Scientist: The target is an N-acetyltransferase from Alteribacter, possibly a single domain of it. The site mixes tyrosines and leucines with charges of both signs. How does a small helical binder cover the greasy parts without burying polar groups that have no partner?

The target sequence is: MYKKNLEKLEHLKAALENNRYYQQPVIHHTAKKEPVLLSVFTSSHSTVFYLFTLTGKDYYQRHQMTVRIRGNTLYIIKMEFLNDDQYRKGYGCLLLEIAEEYAREYEIKKIVSHFSSEDIHNYNRNVAFYKKNDFSVYGLEAVKKIKIHKGNGSAEVKNPASVSMMEESKEIKEVPAD

The 65-residue binder starts as: MTEAERRAIVRAAVGPPEKFDLAEQLERFFLVVGALEERLGPFDQATLSRLQRAFYEEYQRRKRQ

Colleague: We can take it one mutant at a time, comparing each with the reference, meaning the best design so far. All structures and effects here are computed predictions, scored at the interface, rather than measurements. The starting design has no reliable predicted position on the target.

Scientist: What does F43K do, in the loop after the binder's second helix?

Colleague: It is inferior by the score. Lysine puts a flexible positive charge in place of an aromatic ring, but neither version docks convincingly, so contacts cannot explain the drop.

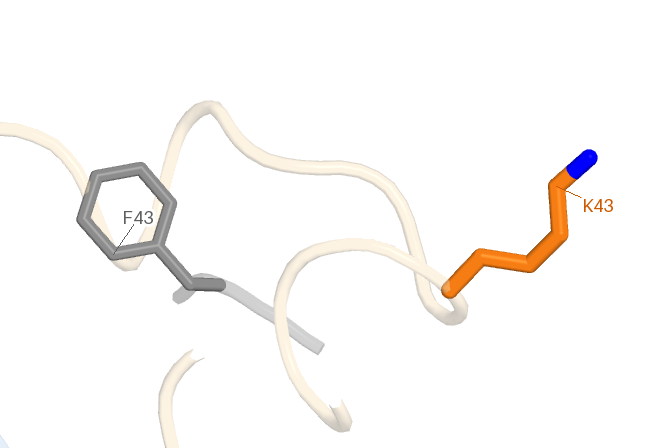
F43K, with no target residue close enough to draw; close-ups show the old side chain in gray, the new in orange and target residues in blue. The close-ups each come from a single predicted structure, whose polar contacts are dashed; some don't hold up in repeat predictions, and the text doesn't count them.

Scientist: And the opposite charge, F43D?

Colleague: Also inferior, and the placement is still uncertain. With both charges losing ground, I suspect that removing the ring matters more than the sign of the charge.

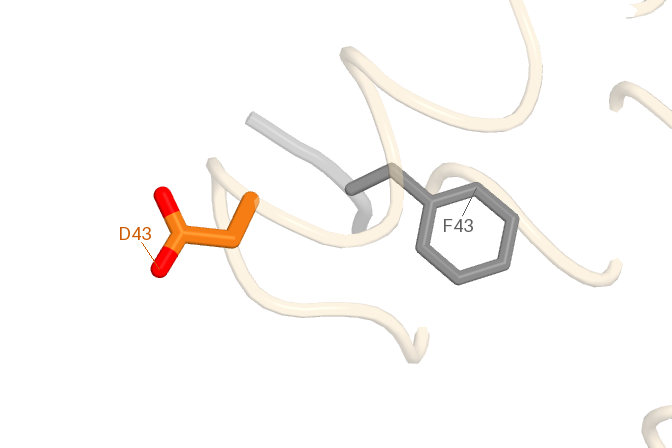
F43D, with the old binder overlaid on the new pose and no target residue near enough to show.

Scientist: What about G34D, within the second helix?

Colleague: The score puts it below the start, which remains the reference. Aspartate adds bulk and charge where there was no side chain, but without a dependable complex I cannot say what it runs into.

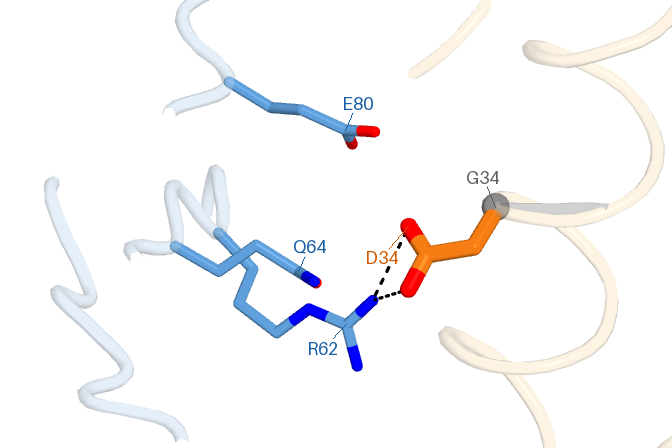
G34D near target R62, Q64 and E80, with the old binder overlaid on the new pose.

Scientist: How does A23N fare, near the beginning of that helix?

Colleague: It is far superior by the score and becomes the reference. The binder now has a defined position, with N23 hydrogen bonding to the backbone of target D58 and Y60 and resting against target Y59 and Y60. An amide can both donate and accept hydrogen bonds, so it suits exposed backbone and may help settle the helix there.

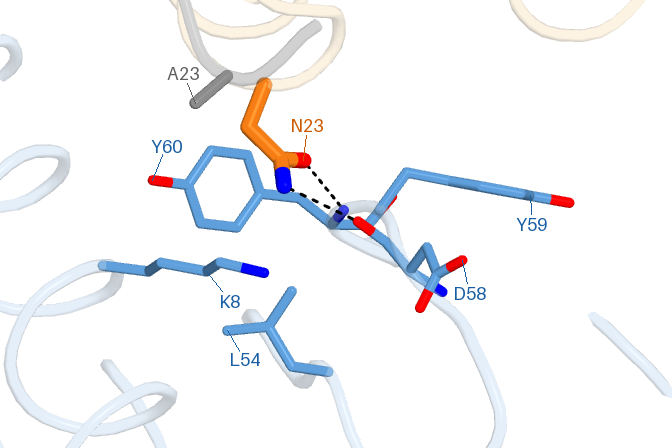
A23N near target D58, Y59 and Y60, with the old binder overlaid on the new pose.

Scientist: From that reference, what happens with E24P/F43V?

Colleague: The pair is far inferior, and the docking becomes unreliable. In the reference, binder E24 only grazes target H11, while binder F43 makes a backbone hydrogen bond to target Q64. Proline could distort the helix, and valine could support the loop less well than phenylalanine. This mutant cannot separate the two effects.

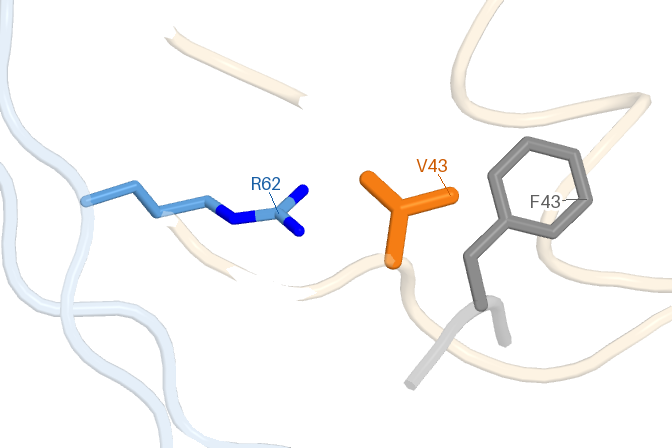
The F43V replacement from the pair, with target R62.

Scientist: What about E27D, further along the second helix?

Colleague: By the score it is far inferior. Binder E27 hydrogen bonds to target H11 and Y60, and lies against both of them as well as target L12 and A15. With aspartate, no clear binding position remains. The charge is the same, so the missing methylene probably costs both reach and packing.

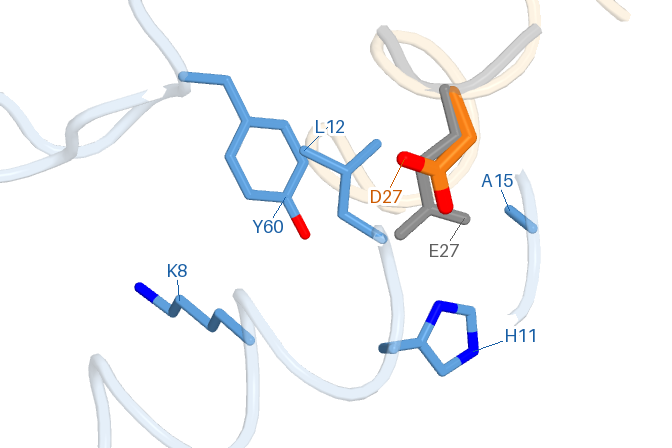
E27D overlaid on the earlier pose, among target H11, L12, A15 and Y60.

Scientist: And a larger residue there, E27W?

Colleague: That is far inferior too, with no trustworthy placement. Tryptophan offers plenty of nonpolar surface, but it is rigid and cannot accept hydrogen bonds as a carboxylate does. Taken with aspartate, it suggests that this spot needs glutamate's combination of length, slimness and polar tip.

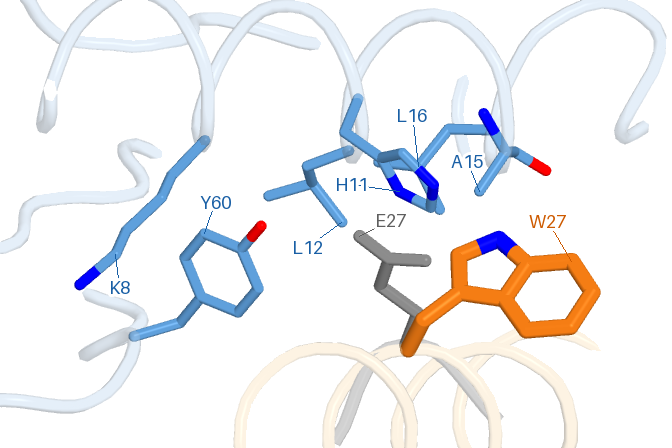
E27W overlaid on the earlier pose, among target H11, L12, A15, L16 and Y60.

Scientist: What does F43D do now that the binder carries N23?

Colleague: It comes out far inferior, and the defined pose disappears. Aspartate could in principle make the same backbone bond to target Q64, so that contact does not explain the loss. The ring may brace the binder's own loop, an inference that fits the lysine and valine mutants too.

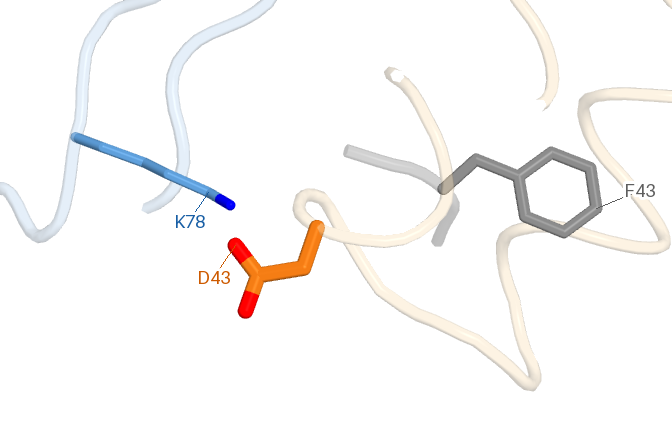
F43D overlaid on the earlier pose, with target K78.

Scientist: How about E37D, toward the end of the second helix?

Colleague: The score rates it far inferior. Binder E37 packs against target Y21 and forms a salt bridge with target R62. Aspartate keeps the bridge and adds a hydrogen bond to target Y22, but no longer packs on Y21. The shorter chain may impose a poorer geometry, though the contacts hardly account for so large a drop.

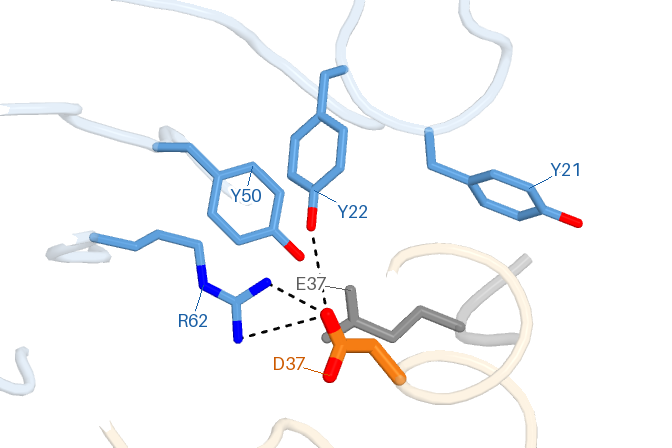
E37D with target Y21, Y22, Y50 and R62.

Scientist: And G34A?

Colleague: Far inferior by the score. Binder G34 lightly brushes target Y21 and Y22, and with alanine the model no longer places the binder reliably. Alanine usually stabilizes a helix, so I infer that even a methyl group obstructs the close approach to these tyrosines. The earlier aspartate result is consistent with that.

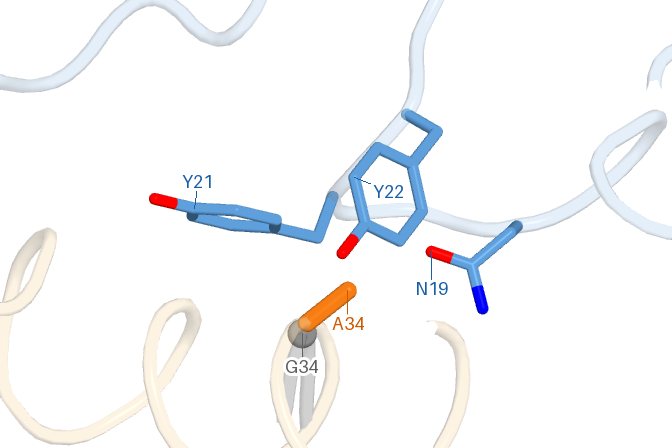
G34A overlaid on the earlier pose, beside target N19, Y21 and Y22.

Scientist: What comes of P42M, in the binder's loop?

Colleague: This mutant is far inferior. Proline touches target V48, and methionine extends that to target Y50 and Q64. Elsewhere, binder A35 gains packing on target Y21, but binder E37 loses it, and binder E27 stops packing on target H11. A more flexible loop may let the helix shift, costing more than the added surface is worth.

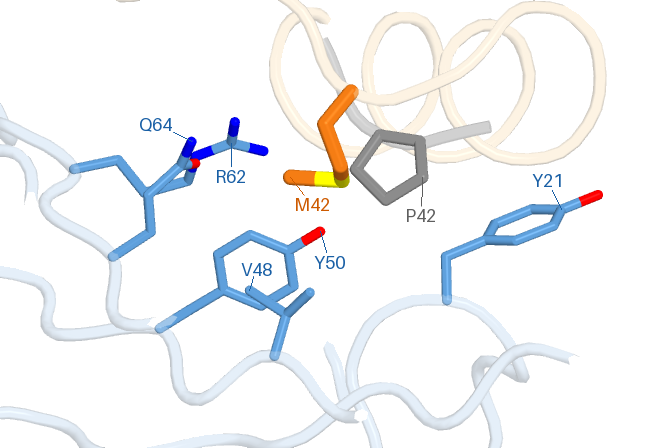
P42M with target V48, Y50 and Q64.

Scientist: What about Q45E, in the third helix?

Colleague: It is inferior by the score. Binder Q45 hydrogen bonds to the backbone of target R62, bonds to target E80 through its own backbone, and packs on target E80, F81 and L82. Glutamate holds no consistent contact. It lacks the amide's hydrogen bond donor and may be repelled by E80. Further away, binder E27 loses packing on target H11 and Y60, as does binder L31 on target L16.

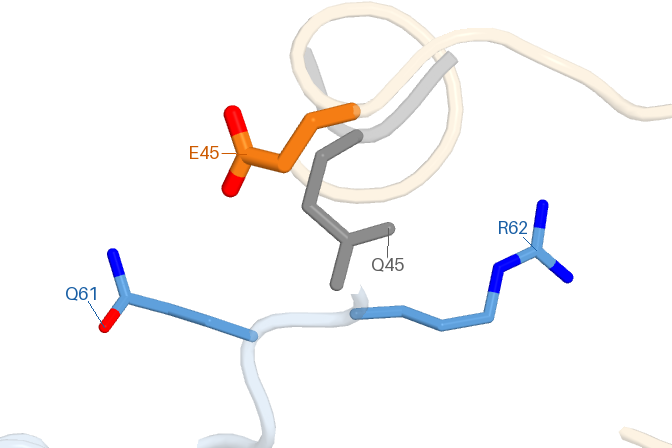
Q45E near target Q61 and R62, with the old binder overlaid on the new pose.

Scientist: How does L31V/Y56I do, with replacements in the second and third helices?

Colleague: The score finds it superior, so both join N23 in the reference. Binder L31 packs on target L16 and N19, whereas valine only skims those two and target Y21 and Y22. Binder Y56 has no stable contact, while isoleucine packs on target Y59, a natural partner for a nonpolar side chain.

Target Y21 also gains packing from binder A35 and a hydrogen bond from binder E38, while losing binder E37, and binder L26 leaves target Y60. The smaller valine may let the helix reseat while isoleucine adds a foothold, but neither can be credited alone.

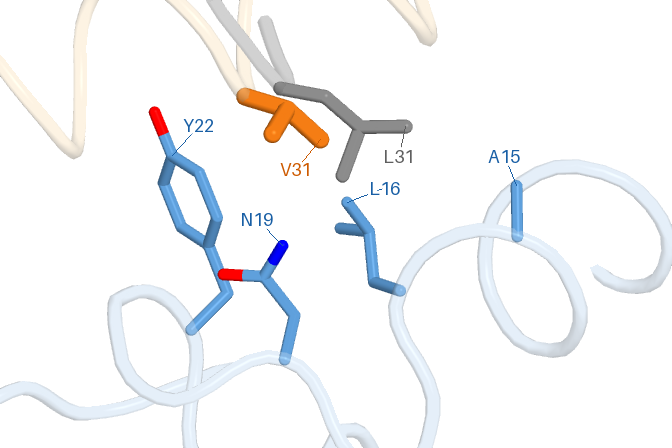
The L31V replacement from the pair, with target A15, L16, N19 and Y22.

Scientist: And L26R/Q45Y on that background?

Colleague: Together they are far inferior. Binder L26 rests on target Y59. Arginine adds packing on target D58 and Y60 and a hydrogen bond to the D58 backbone, but binder N23 loses its own bond there, and binder L22 and N23 both come off Y59. At binder position 45, tyrosine keeps the backbone bond to target E80 and touches target F81, yet gives up the bond to target R62 and the packing on target Q64 and E80.

Binder E37 and Q52 pick up packing on target Y21 and Y59 respectively. Arginine may crowd its neighbours, and the R62 bond is lost just as in Q45E, but either replacement could be responsible.

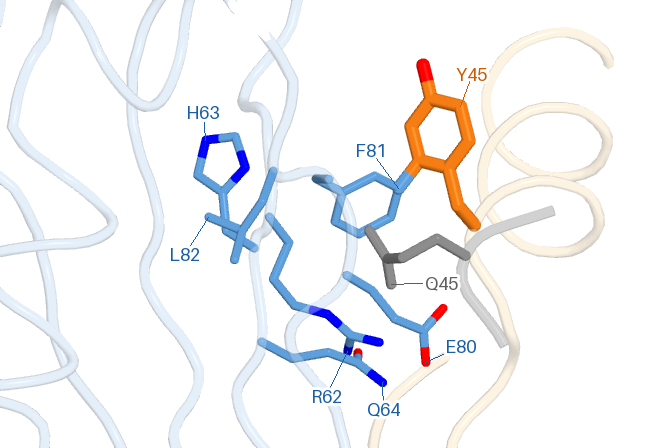
The Q45Y replacement from the pair, with target R62, Q64, E80, F81 and L82.

Scientist: What about N23A, which restores the original residue?

Colleague: It is superior by the score and is carried forward. Asparagine's bonds to the backbone of target D58 and Y60 go, along with its packing on target Y59 and Y60, and alanine simply sits against D58. Binder L22 moves from Y59 to D58, and binder L26 regains Y60. Binder E27 trades its Y60 contacts for a hydrogen bond to the backbone of target L12.

So asparagine helps the starting sequence, but alanine does better once V31 and I56 are present. Perhaps that pair holds the binder in place, leaving a small, helix-favoring residue free to fit more closely.

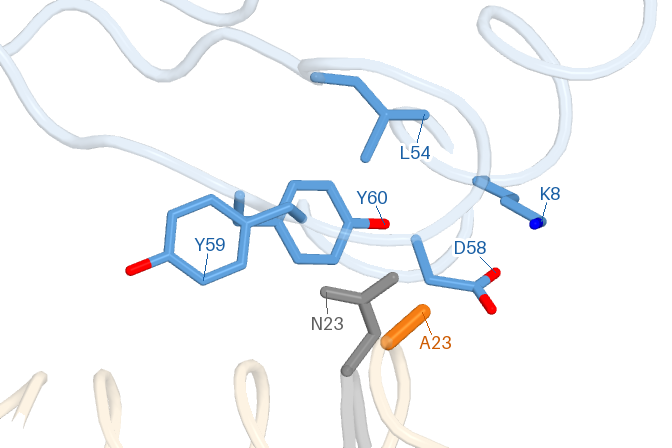
N23A with target D58, Y59 and Y60.

Scientist: Which design comes out best overall?

Colleague: This last one, which differs from the start only by L31V/Y56I. It is far superior to the start by the score, and its interface is predicted with confidence.

Its sequence is: MTEAERRAIVRAAVGPPEKFDLAEQLERFFVVVGALEERLGPFDQATLSRLQRAFIEEYQRRKRQ

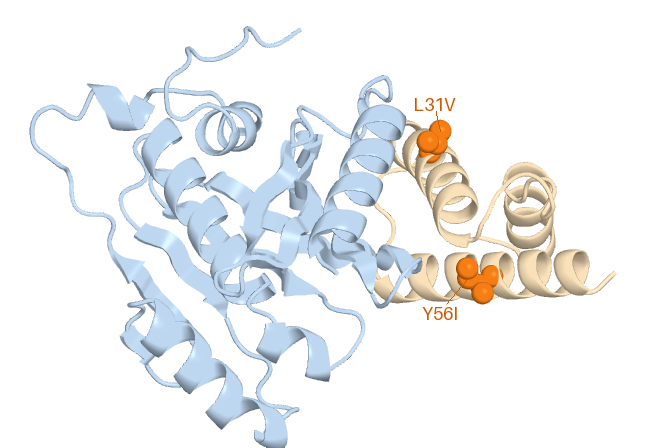
The final complex, with the target pale blue, the binder pale orange and the side chains that differ from the start as orange spheres.

Scientist: So what does this target want from a binder?

Colleague: The predictions favor a closely seated second helix, with glutamate at binder position 27 reaching target H11 and L12, glycine at 34 beside target Y22, and glutamate at 37 pairing with target R62. Binder E38 pairs with target R20, and binder F30 packs on target F52, Y60 and R62, though neither is varied here.

In the third helix, they favor a neutral amide at binder position 45, bonding to the backbone of target R62. Binder V31 and I56 are favored as a pair, with I56 joining binder L26 on target Y59, and in their company alanine is preferred at 23.

The predictions argue against shortening binder E27 or E37, putting a large ring at 27, adding a side chain at 34, placing an acid at 45, or giving up the loop's P42 and F43. Extra contacts at one position are a poor guide when they unseat the rest of the interface.